# Edits to a helical minibinder against the Tyr23 face of RecX

The most distinctive feature of this site is a tyrosine at the end of a helix, just before the chain turns into a loop. It offers a binder a broad aromatic face with a polar tip, and the surface around it mixes greasy patches with charged ones. The protein is RecX, a regulatory protein from Bacteroidota, and the sequence used here may be a single domain of it.

Target, RecX: MQKKKKYISKDDALLKLQAYCAYQDRCHSEVRSKLLDLGIYGDDLEEIIVALIEDNFLNEERFAKSYARGKFRMKQWGRLKIRRELKFRKISDYCIRKAMEEIEEDDYRKTLKEVILKKKNLTKEPNAYKMRVKLIRYVSGRGYEMEVIKDVINELVF

The binder is a 65-residue minibinder that meets the target with two helices.

Starting design: NEEEEKEEIIEFIEQTFHRAQMAIKVIEKILSSGKITKERRKLLKELAKMLIKFAQKMKEYLNQQ

Both the structures and the verdicts below come from computation; no affinity has been measured.

The tyrosine is Tyr23 of the target. Along its helix lie Asp12, Leu15, Lys16, Gln18, Ala19 and Ala22. Phe57 sits in a nearby loop, and Arg62 and Arg69 lie on another helical stretch. In the starting design, Gln21 on binder helix 1 rests against Tyr23. The rest of the interface belongs to helix 2. Lys45 pairs with Asp12, Ala48 and Ile52 cover Leu15, and Gln56 lies on Phe57. Lys59 pairs with Asp25 despite sitting close to the like-charged Arg62, which Glu60 engages in a salt bridge. Asn63 reaches Asp25 and Arg69.

## F17Y

The F17Y form of the binder is predicted to grip the target about as tightly as the starting design, which remains the working design. Position 17 is on helix 1, where the original Phe17 only grazes the target's Ala22 and Tyr23. The new tyrosine hydrogen-bonds to the backbone of Tyr23, and Gln21 gains a similar bond to the backbone of Ala22. Meanwhile Asn63 loses its hydrogen bond to Asp25. The polar gains and the polar loss may roughly cancel.

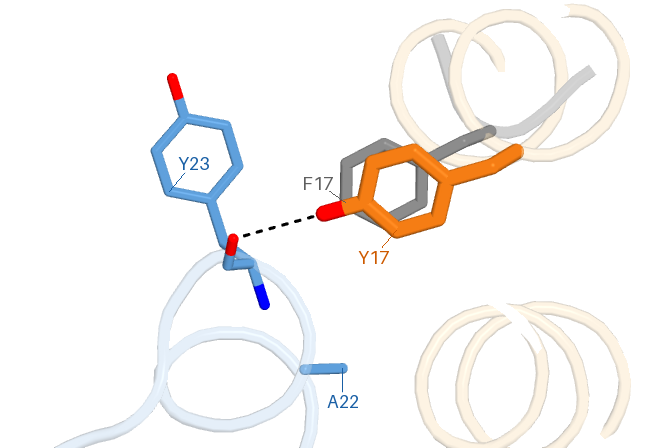
F17Y beside the target's Ala22 and Tyr23, with the old side chain in gray, the new one in orange and the target residues in blue. In every panel, a dashed line is a polar contact in that particular model; some don't hold up in repeat predictions, and the text doesn't count them.

## Q56M

The interaction between the target and the Q56M variant is predicted to benefit, and this variant becomes the working design. Position 56 is on helix 2, where Gln56 lies against the target's Phe57. Met56 keeps that contact and adds Ala22. Gln21 also gains a hydrogen bond to the backbone of Ala22, while Lys59 gives up its packing there. A likely reason is polarity: Ala22 and Phe57 are both nonpolar, and methionine suits such neighbours better than glutamine does.

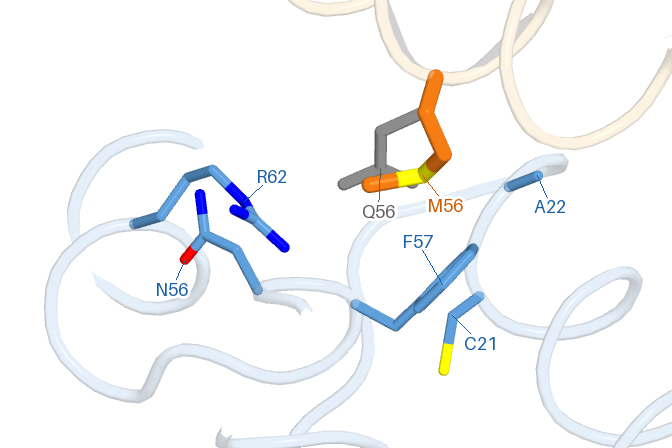
Q56M beside the target's Cys21, Ala22, Asn56, Phe57 and Arg62.

## K25M

K25M: no real change in predicted binding, and the working design stays as it is. Lys25, on helix 1, sits at the edge of the target's Tyr23 with little contact. Met25 makes no lasting contact at all, and elsewhere Glu60 loses its salt bridge with Arg62. The verdict suggests that the charge of Lys25 contributes little here.

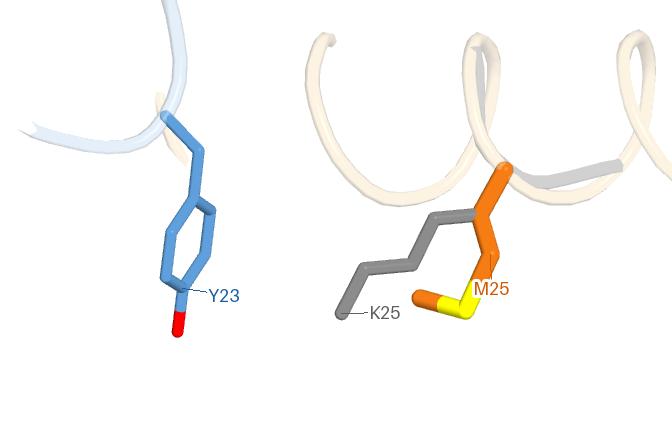
K25M beside the target's Tyr23.

## A48W

The A48W form of the binder is predicted to grip the target less tightly, so the edit is dropped. Ala48 is a small residue on helix 2 that lies against the target's Leu15. Trp48 covers more, reaching Lys16 and Ala19 as well. Around it, Ile24 moves onto Ala19, Lys25 onto Tyr23, and Gln21 gains a hydrogen bond to the backbone of Tyr23. Glu60 again loses Arg62, but the same loss accompanies K25M without a penalty. The added contacts therefore do not explain the result; the size of tryptophan may simply be too much for this position.

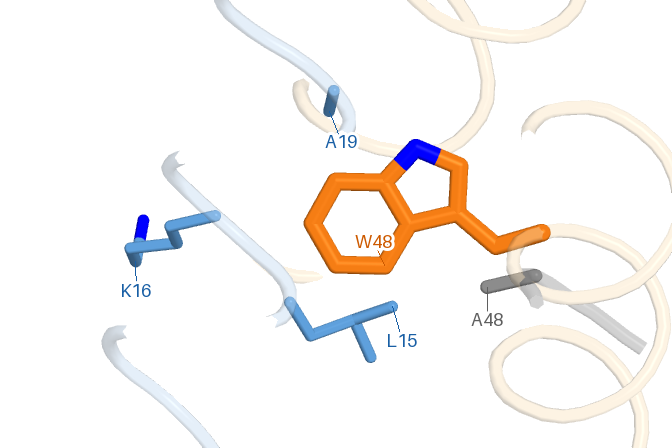
A48W beside the target's Leu15, Lys16 and Ala19.

## K45H

The interaction between the target and the K45H variant is predicted to be essentially unaffected, and the working design is kept. Lys45, on helix 2, forms a salt bridge with the target's Asp12 and covers Leu15. His45 stays on both residues, hydrogen-bonds to Asp12 and also touches Asp11. Arg41 now pairs with Asp12, Glu28 pairs with Lys16, and Phe17 settles on Tyr23. Gln21 loses its bond to the backbone of Ala22, and Glu60 loses Arg62. Asp12 still has a positively charged partner in Arg41, which may be why replacing the lysine costs so little.

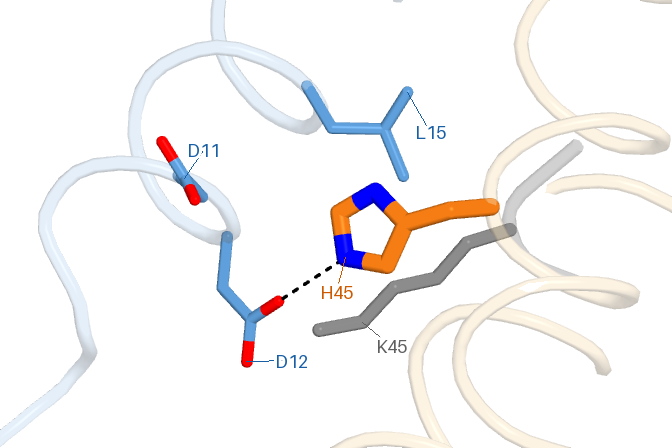
K45H beside the target's Asp11, Asp12 and Leu15.

## A48L

A48L: a worse binder by prediction, and it is not carried forward. The position is the one tried as tryptophan, facing the target's Leu15. Leu48 touches Leu15 just as Ala48 does and reaches nothing new. Lys25 moves onto Tyr23, Gln21 shifts its hydrogen bond from the backbone of Ala22 to that of Tyr23, and Glu60 loses Arg62. Leucine is nonpolar and well matched to Leu15 in character, so size is again the likelier problem.

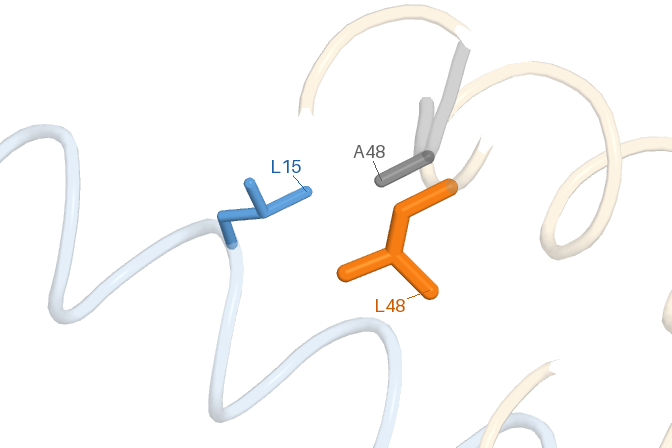
A48L beside the target's Leu15.

## M56V

The M56V form of the binder is predicted to grip the target far less tightly, and Met56 stays in the working design. Met56 lies on the target's Ala22 and Phe57. With valine there, the modelling settles on no trustworthy arrangement of the two proteins, so there are no new contacts to interpret. Valine is nonpolar too, so polarity cannot be the issue. Its shorter side chain is one possible cause.

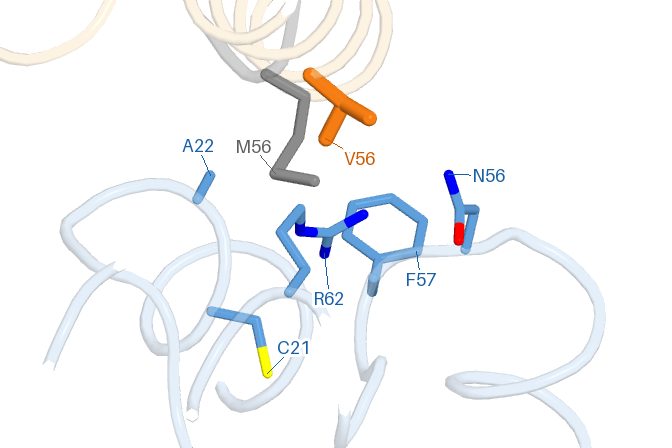
M56V beside the target's Cys21, Ala22, Asn56, Phe57 and Arg62.

## K49W

The interaction between the target and the K49W variant is predicted to suffer, and the edit is set aside. Lys49, on helix 2, only brushes the target's Leu15. Trp49 does little more, skimming Leu15 and Gln18. Phe17 gains contact with Tyr23 and Lys59 with Ala22, while Gln21 loses its bond to the backbone of Ala22 and Glu60 loses Arg62. The large ring appears to bring bulk without useful packing.

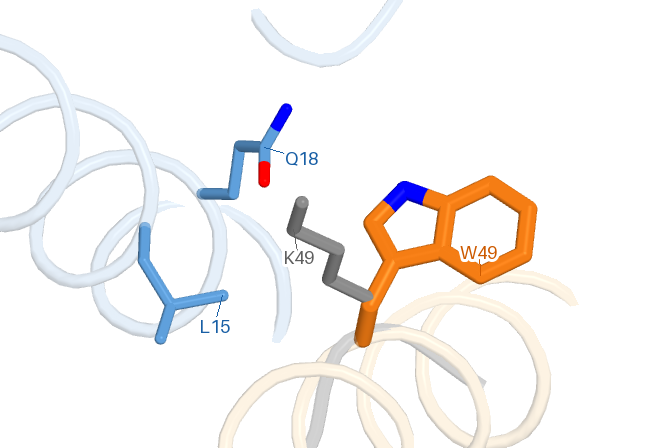
K49W beside the target's Leu15 and Gln18.

## K49M

K49M: no clear change in predicted binding, so the working design keeps Lys49. Where the lysine only brushes the target's Leu15, Met49 lies against Gln18. Losing the positive charge carries no visible penalty, which suggests that this position does not depend on it.

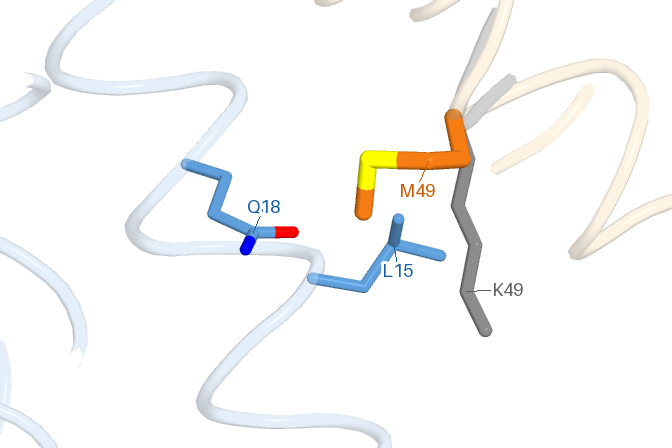
K49M beside the target's Leu15 and Gln18.

## E28F

The E28F form of the binder is predicted to grip the target more tightly, and it becomes the working design. Glu28, on helix 1, passes close to the target's Lys16 and Ala19 without settling on either. Phe28 packs against both and adds Leu15. The gain probably comes from giving the nonpolar Leu15 and Ala19 a large nonpolar partner.

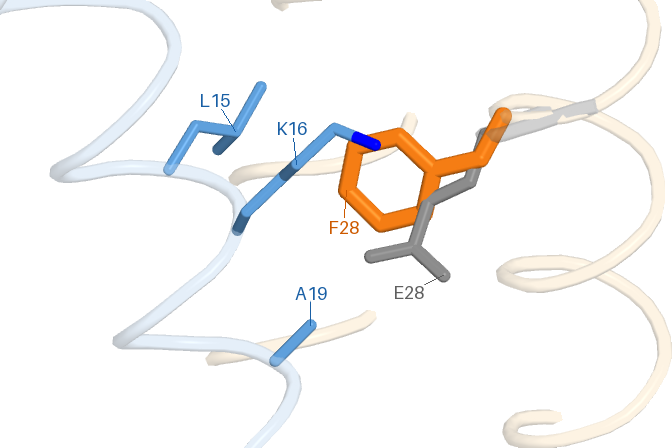
E28F beside the target's Leu15, Lys16 and Ala19.

## Q21F

The interaction between the target and the Q21F variant is predicted to be about as strong as before, and the working design does not change. Gln21, on helix 1, rests on the target's Tyr23 and hydrogen-bonds to the backbone of Ala22. In the model with Phe21, the binder sits differently on the target and the new ring has no lasting contact with it. Because the whole arrangement has moved, the contacts do not show why the prediction holds level.

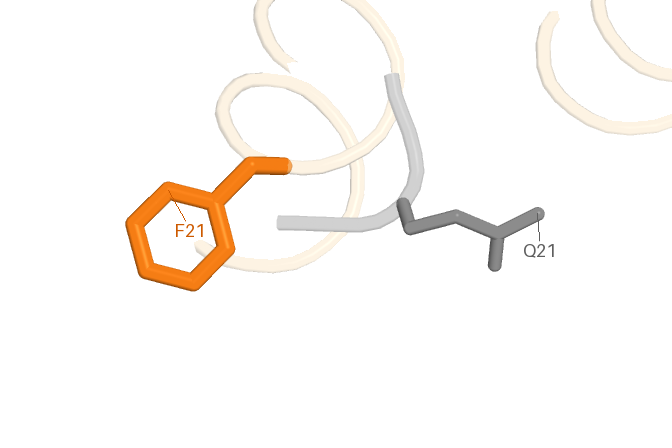
Q21F with the old binder laid onto the new pose, where no target residue is close enough to be drawn.

## F28D

F28D: a far worse binder by prediction, and Phe28 is retained. Phe28 covers the target's Leu15, Lys16 and Ala19. Asp28 forms a salt bridge with Lys16 but gives up the packing on the other two, and Gln21 loses its bond to the backbone of Ala22. The charge is right for Lys16, yet it seems a poor exchange for the lost nonpolar contact.

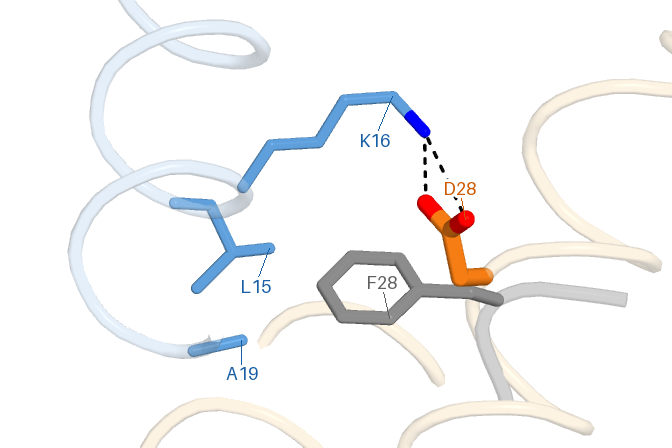
F28D beside the target's Leu15, Lys16 and Ala19.

## A55L

The A55L form of the binder is predicted to grip the target more tightly, and it becomes the working design. Ala55, on helix 2, scarcely reaches the target's Ala22. Leu55 packs on Ala22 and on Tyr23. Ile24 and Lys25 also close onto Tyr23, and Lys49 onto Leu15. In return, Gln21 loses its bond to the backbone of Ala22, Lys59 its packing on Gln24, and Asn63 its bond to Asp25. The larger nonpolar side chain probably helps by covering the tyrosine's ring.

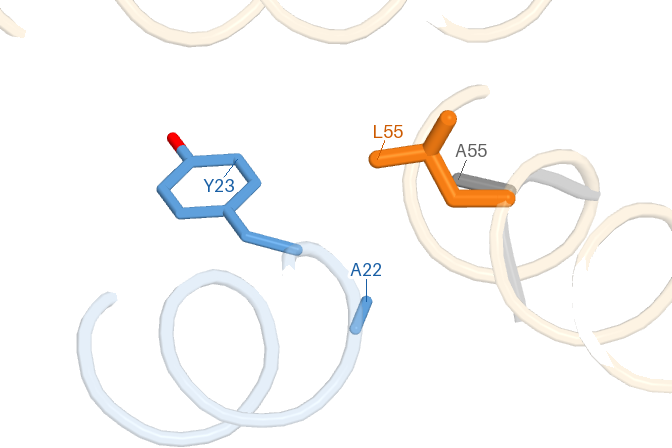
A55L beside the target's Ala22 and Tyr23.

## E60D

The interaction between the target and the E60D variant is predicted to be unaffected, and the working design stands. Glu60 pairs with the target's Arg62 in the starting design, but in the working design it has no lasting contact, and neither does Asp60. An edit that keeps the charge and touches nothing would be expected to matter little.

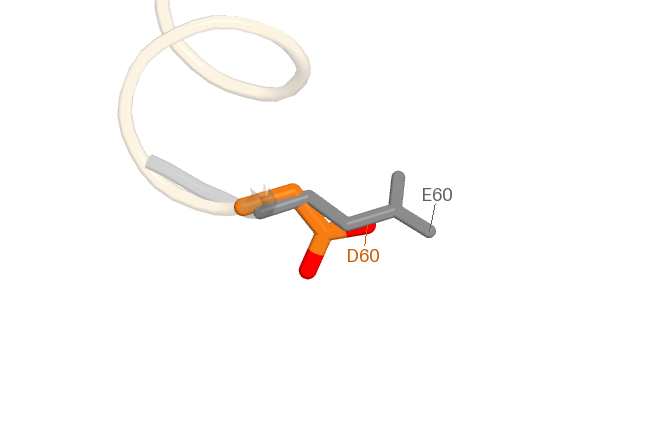
E60D, with no target residue close enough to be drawn.

## M56F

M56F: a worse binder by prediction, so Met56 stays. Phe56 keeps Met56's contacts with the target's Ala22 and Phe57 and adds Arg62. Lys59 gains packing on Ala22 and Gln24 but loses its hydrogen bond to the backbone of Ala22. Lys25 leaves Tyr23, and Asn63 loses its bond to Arg69. The bulkier ring may gain its own contacts at its neighbours' expense.

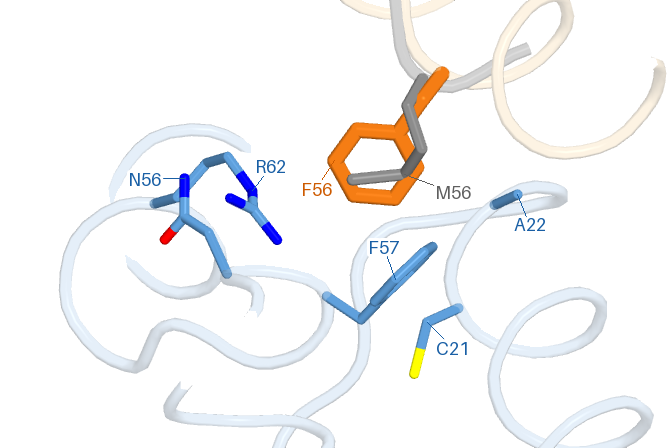
M56F beside the target's Cys21, Ala22, Asn56, Phe57 and Arg62.

## Q21F after A55L

The Q21F form of the binder, now built on the design with Leu55, is predicted to grip the target about as tightly as the working design, which is unchanged. Here Phe21 does pack on the target's Tyr23, as Gln21 does. Lys59 gains Ala22, but Ile24, Lys25 and Leu55 all lose their contact with Tyr23. The phenylalanine seems to replace its neighbours on the tyrosine rather than add to them.

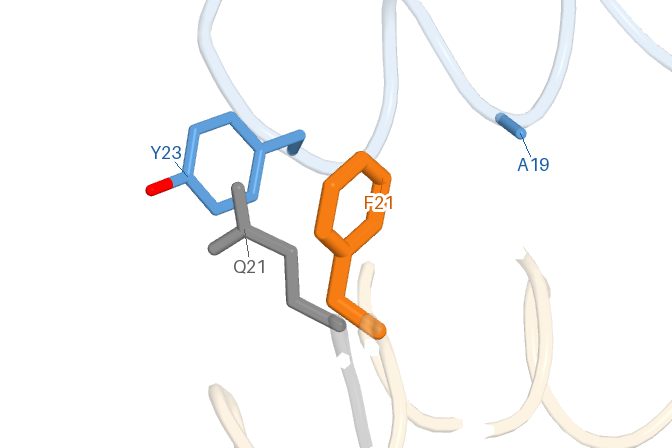
Q21F beside the target's Ala19 and Tyr23.

## The resulting design

The best design overall carries Q56M, E28F and A55L, and it is predicted to bind far better than the starting design.

Final design: NEEEEKEEIIEFIEQTFHRAQMAIKVIFKILSSGKITKERRKLLKELAKMLIKFLMKMKEYLNQQ

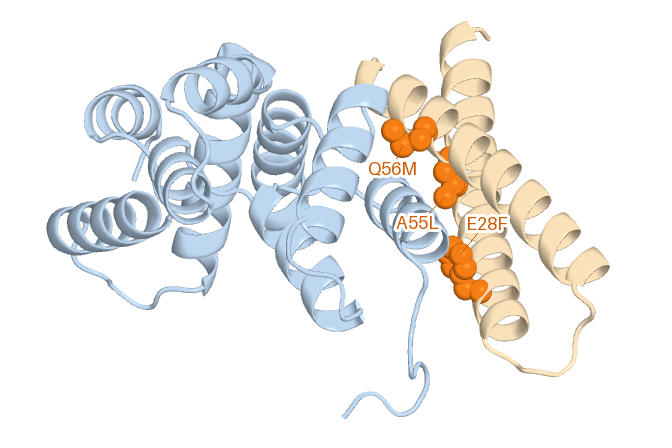
The whole final complex, with the target in pale blue, the binder in pale orange and the side chains that differ from the start as orange spheres.

## What this target wants from a binder

The predictions favor a nonpolar seam with charged residues at its edges. On helix 1, position 28 wants a large nonpolar side chain over the target's Leu15 and Ala19; phenylalanine is favored there over both glutamate and aspartate. On helix 2, position 55 favors leucine over alanine, against Ala22 and Tyr23. Position 56 is selective: methionine is preferred to glutamine, phenylalanine and especially valine, which points to a long, flexible, nonpolar side chain.

Position 48 should stay small, since both leucine and tryptophan are predicted to weaken binding. Position 49 accepts lysine or methionine but not tryptophan. Position 21 tolerates glutamine or phenylalanine, though the first test of phenylalanine shifted the pose, so that lesson is less certain.

At the edges, Asp12 is met by a lysine at position 45, and histidine does about as well there with Arg41 close by. Lys59 pairs with Asp25 and Ile52 spans Leu15 to Phe57; neither was varied, so their importance is inferred from contacts alone. What to avoid is bulk that finds no room, and a charge placed where the target offers mainly a greasy surface.